Engineer: What surface does this minibinder cover on its target, AA9 family lytic polysaccharide monooxygenase G from Aspergillus tamarii?

The target sequence is: HYVFSKLIVDGKTTKDFEYIRENSNGYQPTLASEIVSNDFRCNKGSMESAAKTKVYTVAPGAEMGFQLAYGASMKHPGPLQIYMSKAPGDVKAYDGSGDWFKVYQEGVCNDISGGLKDTDWCTWGKDTASFKIPENTPPGQYLVRVEHIGLHRGFSGNSEFYFTCAQIEVTGSGSGVPGPLVKIPGVYKPEDPNIHFNIYHPVPTSYDLPGPSVWSGGVSDSSSSISAPPVNNAAAASSVTPTTLVTLSKTSSTPAATSSAAPTSSAPSNGTIKKYYQCGGQGWTGSGSCEAGTSCREWNTWYFQCV

The starting design, 75 residues long, is: MTQIEKNMLKLAAKYLEGKLTEEEAMKEVVKIFNSAPSNEFASLMEEHEGFSPEQIFEFFQHDVYDMGFEEVDKL

Modelled complex:
Amino acid sequence: HYVFSKLIVDGKTTKDFEYIRENSNGYQPTLASEIVSNDFRCNKGSMESAAKTKVYTVAPGAEMGFQLAYGASMKHPGPLQIYMSKAPGDVKAYDGSGDWFKVYQEGVCNDISGGLKDTDWCTWGKDTASFKIPENTPPGQYLVRVEHIGLHRGFSGNSEFYFTCAQIEVTGSGSGVPGPLVKIPGVYKPEDPNIHFNIYHPVPTSYDLPGPSVWSGGVSDSSSSISAPPVNNAAAASSVTPTTLVTLSKTSSTPAATSSAAPTSSAPSNGTIKKYYQCGGQGWTGSGSCEAGTSCREWNTWYFQCV
Amino acid sequence: MTQIEKNMLKLAAKYLEGKLTEEEAMKEVVKIFNSAPSNEFASLMEEHEGFSPEQIFEFFQHDVYDMGFEEVDKL
Repeated sequence: HYVFSKLIVDGKTTKDFEYIRENSNGYQPTLASEIVSNDFRCNKGSMESAAKTKVYTVAPGAEMGFQLAYGASMKHPGPLQIYMSKAPGDVKAYDGSGDWFKVYQEGVCNDISGGLKDTDWCTWGKDTASFKIPENTPPGQYLVRVEHIGLHRGFSGNSEFYFTCAQIEVTGSGSGVPGPLVKIPGVYKPEDPNIHFNIYHPVPTSYDLPGPSVWSGGVSDSSSSISAPPVNNAAAASSVTPTTLVTLSKTSSTPAATSSAAPTSSAPSNGTIKKYYQCGGQGWTGSGSCEAGTSCREWNTWYFQCV
Repeated sequence: MTQIEKNMLKLAAKYLEGKLTEEEAMKEVVKIFNSAPSNEFASLMEEHEGFSPEQIFEFFQHDVYDMGFEEVDKL
């Protein structure tokens, strides 16, 4: 659990929540079931902090970063994305209900054709993320939303979302047209294949990043819009490789243990073993058979379970 | 946090610190599963339906990294 609390500008780290809206969720993630709420914009309670949160003035092309509070690091497997949204006026009054566009993303940093490991994620073990404000960003005040997604429980629909919003003002006379445009909430659905995603079985050899394509600072390129699905939500997410999400990871893994029944010791059952309880394996000393509706499944040498 | 979850986290921290082999850790997982209160065990199994004990243990290893070793030591 962690929180992006510090804005990094020109190599200087600002104070906790000086330029980032403080929220009431703290270190806790937002779960995938909650990403359809307006709180998914800038986190729970963040609007109450907007007035006291400063606005940092930057030029287009400036490097900007986010740092985690209290020496935490991103030791969850998953992608990082940064979005921007232009306020219609004063960003301190802006709830993020307008259009958003992606300015940065990172996923895996190694060749994973042999199978994805935790250390292959670009963010693994880091406490910062940095990007450049696109060169042609139109002048005005913006929310900048940093997001890290933890996929370690993504197989059960329990992906974890860590995000906050900075308040900035972009100077200059940039004439770019940001896009693709999305809404937050709406950018993701809990059941999107790259959010409801199994990183363990079968071990992935590719990962398609969630959300729209990155705007590079030009006019909205229709090729770029085509190659990256719009928010949602979209069944057209380029990462739709259902084979990596599918039920194969649920039940097809069977340990090839041939040894069975160890010497028995007391099981709680007098001939019937309840669902989920051990029914075999080396060193098991119980007895009985699984209750009706379950069968004794071999997981490994040590543990057979009524499921 | 349930007692089964605390016990799994403490075991995962020992394993990640290199104090246990995979085999030793798995034997301890089995002991934890068999000693847990029935309501806690059933809840854990329902949450992780279809996953092996090894996969369930890996999830607790990730939770150790998220919480930090010092916080797990306080459990």

Analyst: It spans two patches. Binder helices 2 and 3 and the start of helix 4 cover an aromatic surface formed by target Tyr276, Tyr277, Trp299, Trp302 and Tyr303. The rest of helix 4 reaches a more polar area around target His1, His76 and Arg153. Structures and binding effects here are all computed, and none is an experimental measurement.

Engineer: What does the first trial, M45L+S52E, do in helix 3 and the following loop?

Analyst: Predicted affinity falls sharply. Binder Met45 originally rests on target Tyr276, and binder Ser52 on target Trp299. The variant has no reliable placement. A branched leucine or a charge beside tryptophan might fit poorly, but the effects cannot be separated.

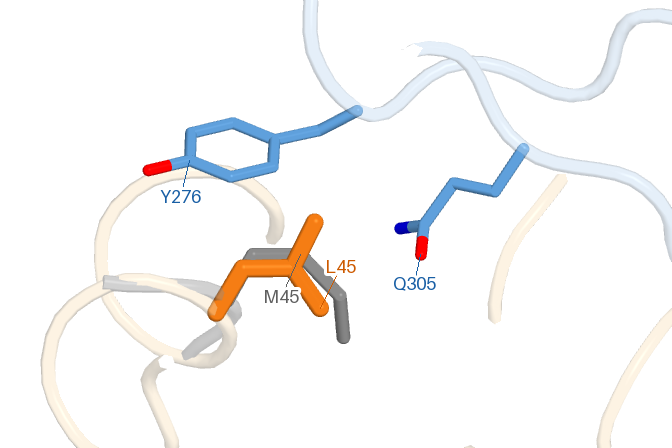
M45L is overlaid on the earlier pose, with the old side chain gray, the new one orange, and target Tyr276 and Gln305 blue. Each close-up shows one of several predicted models, with close polar atoms joined by dashes; the description keeps to bonds found in a majority of the models.

Engineer: And N34S, in helix 2?

Analyst: Predicted affinity falls, so the start remains the running best. Binder Asn34 hydrogen-bonds to target Gln278. Serine may be too short to reach, though its pose is too uncertain to tell.

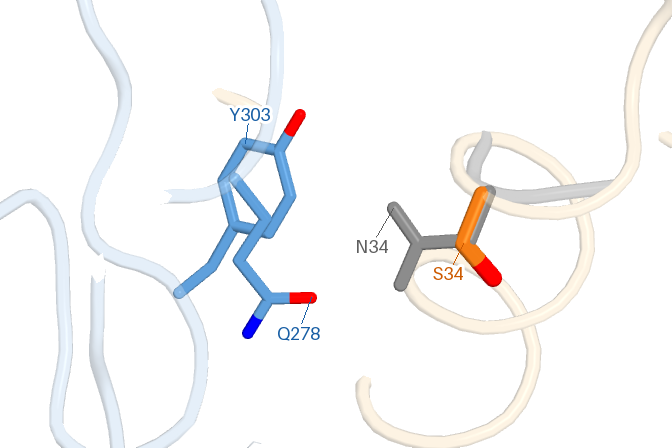
N34S is overlaid on the earlier pose beside target Gln278 and Tyr303.

Engineer: How about F51W, in the loop before helix 4?

Analyst: Predicted affinity rises, making this the running best. Phenylalanine touches target Phe155, while tryptophan also reaches Tyr200. The binder shifts, its Gln55 gaining packing and a backbone hydrogen bond with target Tyr200, and its His62 meeting target Trp124. The larger ring plausibly helps seat helix 4.

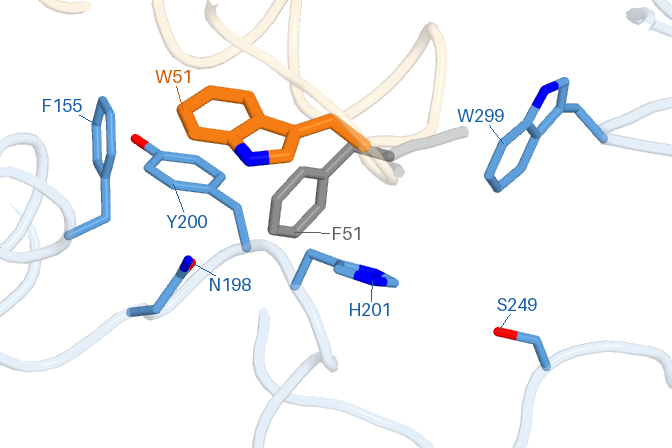
F51W is shown with target Phe155, Tyr200, His201 and Trp299.

Engineer: What follows from E54L+Y65I, both in helix 4?

Analyst: A large fall in predicted affinity. Binder Glu54 hydrogen-bonds to target Asn300, whereas leucine finds no lasting partner. Binder position 65 trades target Lys75 for His76. The pose moves, separating binder Met26 from target Trp302 and breaking the bond from binder His62 to the target Lys75 backbone. Either edit could be responsible.

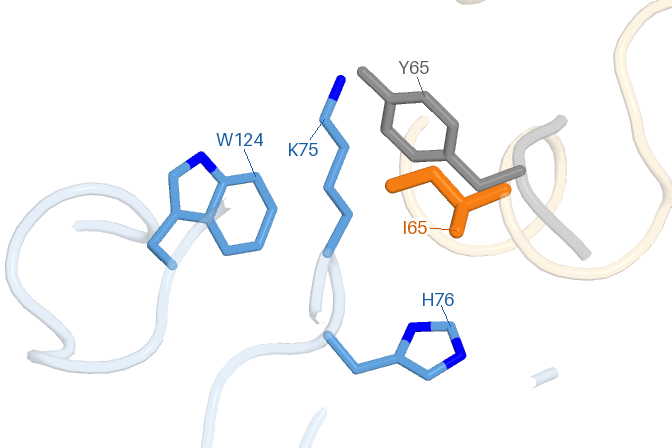
Y65I is shown with target Lys75, His76 and Trp124.

Engineer: What about F59Y, in the same helix?

Analyst: Predicted affinity holds about level, and phenylalanine stays. Both rings lie against target Arg153, Phe155 and Tyr200, so the hydroxyl appears to add little.

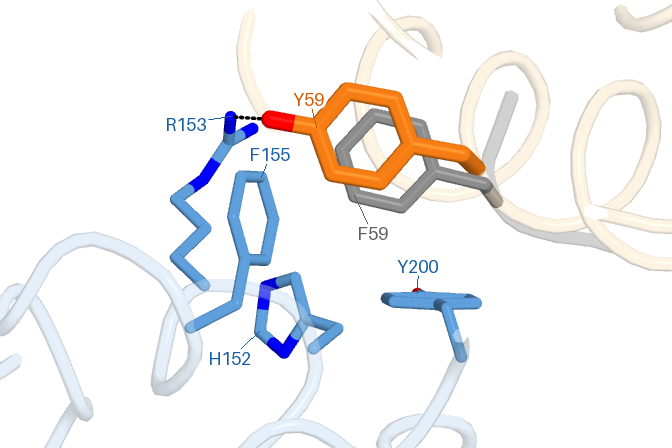
F59Y is shown with target Arg153, Phe155 and Tyr200.

Engineer: How does E23I+V30L fare in helix 2?

Analyst: Predicted affinity falls. Binder position 23 still touches target Trp302, and position 30 now touches that ring as well as target Tyr303. However, binder Met26 loses its hold on the tryptophan, perhaps crowded out by the new side chains.

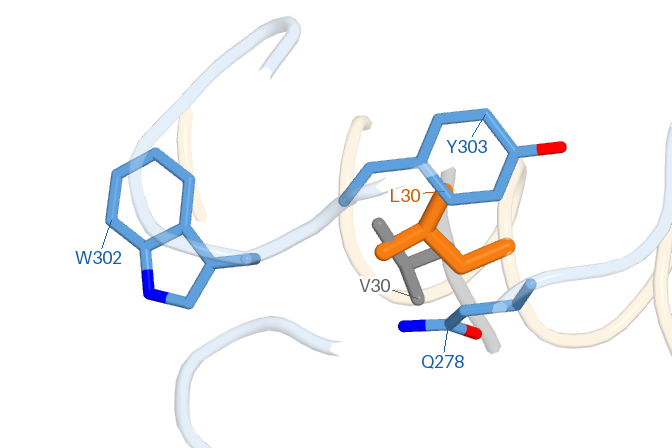
V30L is shown with target Gln278, Trp302 and Tyr303.

Engineer: And E54P+H62N, in helix 4?

Analyst: Predicted affinity falls steeply, with no dependable pose. In the running best, binder His62 hydrogen-bonds to target His76, Asp118 and the Lys75 backbone, nestling among Pro77, Trp124 and His152. Asparagine may not sustain that network, while proline removes the group that bonds to target Asn300.

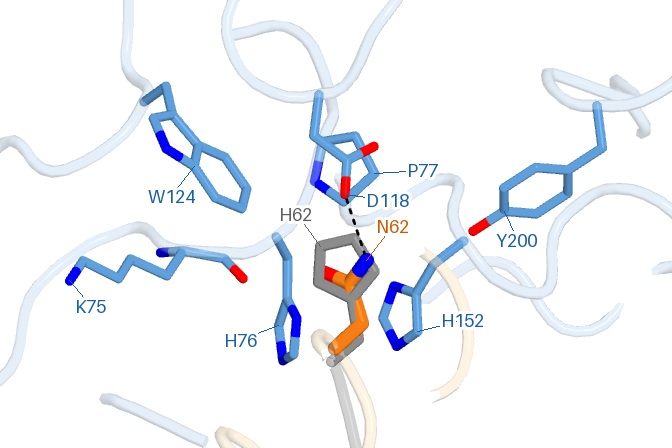
H62N is shown with target Lys75, His76, Asp118 and Trp124.

Engineer: What does N34H+H62W do, across helices 2 and 4?

Analyst: It brings a large fall in predicted affinity, and the binder's placement becomes uncertain. Both edits put bulkier rings at hydrogen-bonding sites, one facing target Gln278 and the other target His76. Either could spoil the geometry.

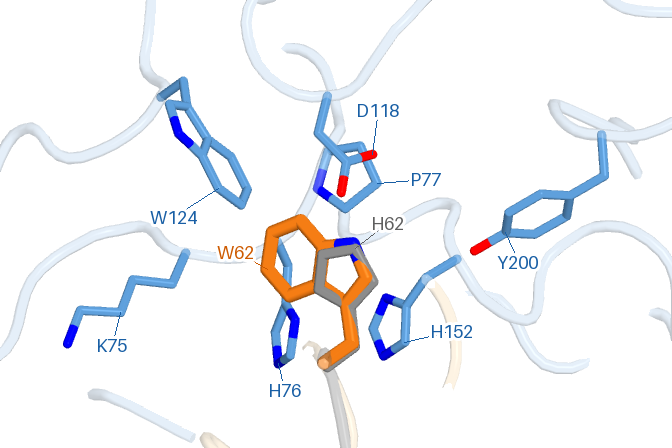
H62W is overlaid on the earlier pose near target His76, Asp118, Trp124 and His152.

Engineer: What about E46Y+E49W, in helix 3 and the adjoining loop?

Analyst: Predicted affinity falls far below the running best. Both binder glutamates lean on target Tyr276, and Glu49 also hydrogen-bonds to it and forms a salt bridge with target Lys275. No trustworthy pose emerges, but neutral rings cannot preserve that charge pairing, which may contribute.

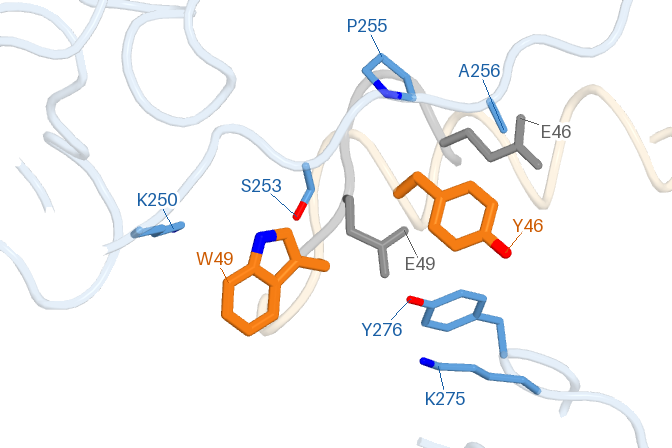
E46Y+E49W is shown with target Lys275 and Tyr276.

Engineer: And A42E, in helix 3?

Analyst: Predicted affinity is essentially unchanged, so the edit is set aside. Alanine only grazes target Tyr276, while glutamate lies against target Tyr277 and hydrogen-bonds to it. The contacts do not explain the lack of benefit.

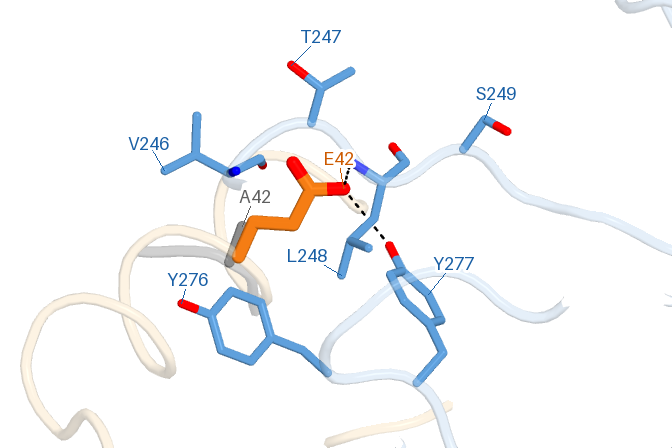
A42E is shown with target Tyr276 and Tyr277.

Engineer: What comes of F33P+Y65A, in helices 2 and 4?

Analyst: Predicted affinity falls heavily, leaving no credible pose. The edits remove binder Phe33 from target Tyr303 and binder Tyr65 from target Lys75. Proline may also distort helix 2, though neither edit is isolated.

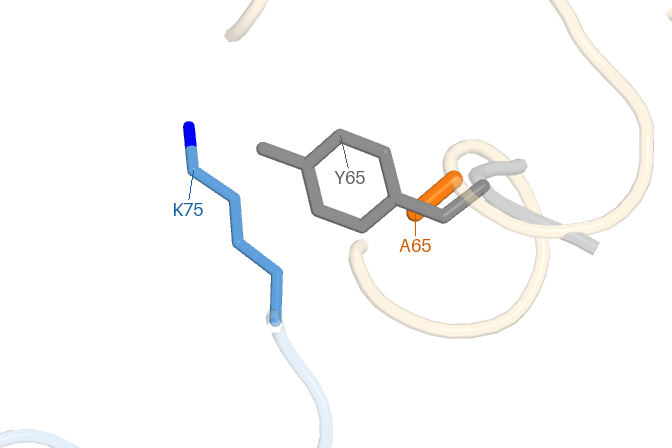
Y65A is shown with target Lys75.

Engineer: How does D63E compare, in helix 4?

Analyst: Predicted affinity barely moves, and aspartate stays. Either acid forms a salt bridge with target Arg153, suggesting that length matters little here, although binder Phe59 loses contact with that arginine.

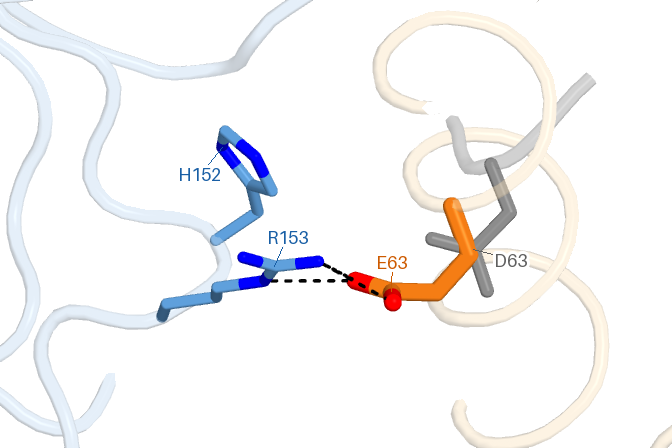
D63E is shown with target His152 and Arg153.

Engineer: And E54R, near the start of that helix?

Analyst: Predicted affinity falls. Binder Glu54's hydrogen bond to target Asn300 disappears, and arginine makes no stable contact in its place. The shorter, acidic side chain seems better matched to that amide.

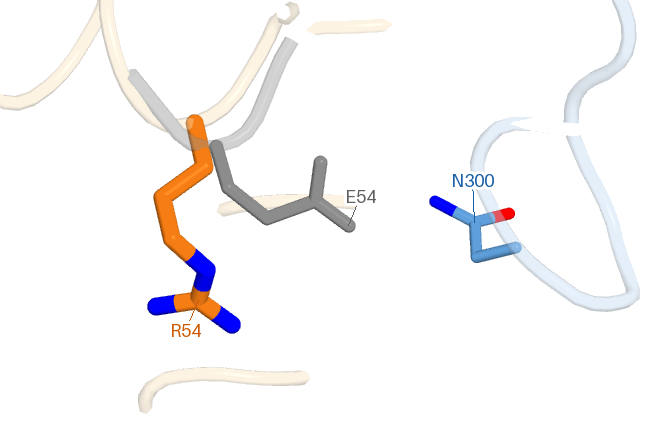
E54R is shown with target Asn300.

Engineer: What does A42E+H62D do, in helices 3 and 4?

Analyst: Predicted affinity rises, and both edits join F51W in the running best. In a shifted pose, binder Glu42 engages target Tyr277 as it does alone, and adds a salt bridge to target Lys274. Binder Asp62 keeps only the bond to target His76 from the histidine's network, and sits near target Glu160, a like charge.

Binder Gln55 loses its backbone bond to target Tyr200, and binder Phe59 leaves target Phe155, but binder Glu58 escapes possible repulsion from target Asp118. Since A42E alone changes little, H62D probably contributes, either itself or by letting the glutamate reach the lysine.

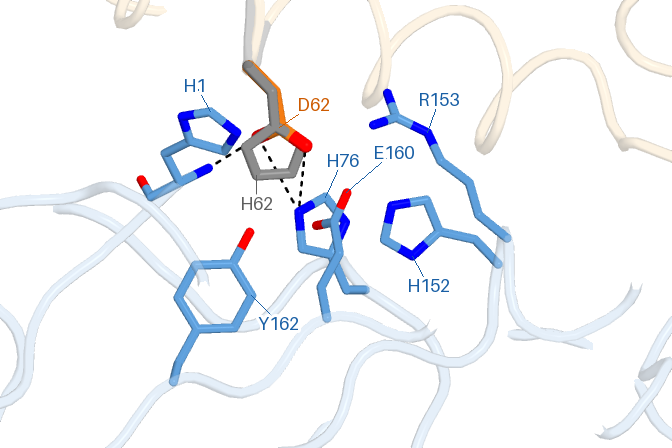
H62D is shown near target His1, His76 and Glu160, with the old binder overlaid on the new pose.

Engineer: What about E23F+D62R, in helices 2 and 4?

Analyst: Predicted affinity falls. Binder position 23 remains on target Trp302. The pose shifts as binder Arg62 exchanges target His76 for a salt bridge to Asp118, plus packing and a hydrogen bond with Tyr200. These apparently favorable contacts leave the decline unexplained.

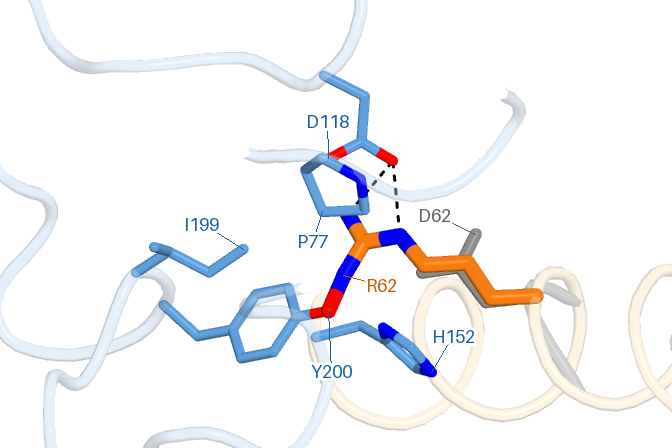
D62R is shown near target Asp118 and Tyr200, with the old binder overlaid on the new pose.

Engineer: And F59Y, in helix 4 of this running best?

Analyst: Predicted affinity stays about the same, so the edit is not kept. Binder Phe59 now lacks a consistent partner. Tyrosine meets target Arg153 as the pose shifts, apparently to little effect.

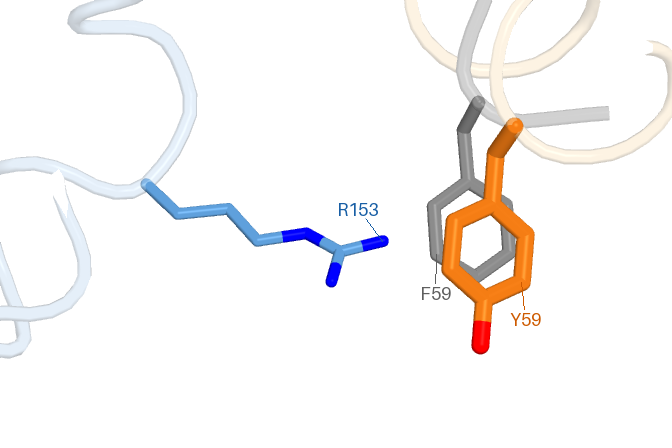
F59Y is shown with target Arg153.

Engineer: Which design is best overall?

Analyst: The one carrying A42E+F51W+H62D, with predicted affinity far above the start and a confidently modelled interface.

Its sequence is: MTQIEKNMLKLAAKYLEGKLTEEEAMKEVVKIFNSAPSNEFESLMEEHEGWSPEQIFEFFQDDVYDMGFEEVDKL

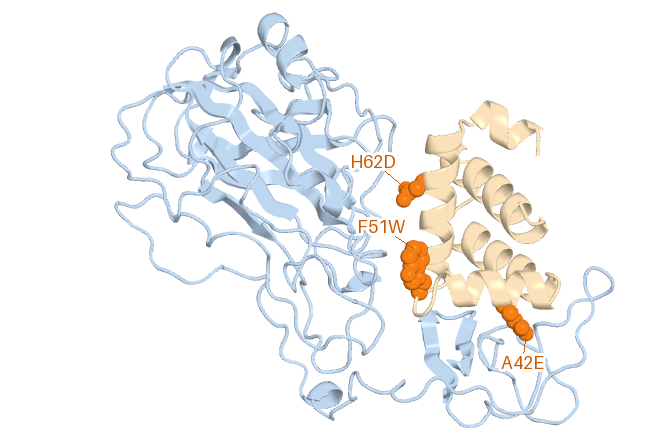
The whole final complex shows the target in pale blue and the binder in pale orange, with side chains changed from the start as orange spheres.

Engineer: So what does this target want from a binder?

Analyst: The predictions favor close packing over its aromatic patch. Binder Glu23, Met26 and Lys27 cover target Trp302, and binder Val30, Phe33 and Pro53 cover target Tyr303. Binder Phe41, Met45 and Glu46 meet target Tyr276, while the binder's small Ser52 lies against target Trp299.

Around that patch, they favor matched polar groups: binder Asn34 for target Gln278, and binder glutamates 42, 49 and 54 for target Lys274, Lys275 and Asn300, respectively. They also favor binder Asp62 facing target His76, when paired with A42E, and tryptophan at binder position 51, although that ring is not among the final contacts.

They disfavor serine at binder position 34 and arginine at 54. Paired edits also caution, less specifically, against new helical prolines and replacing polar contacts with bulky rings. An extra contact alone does not ensure higher predicted affinity.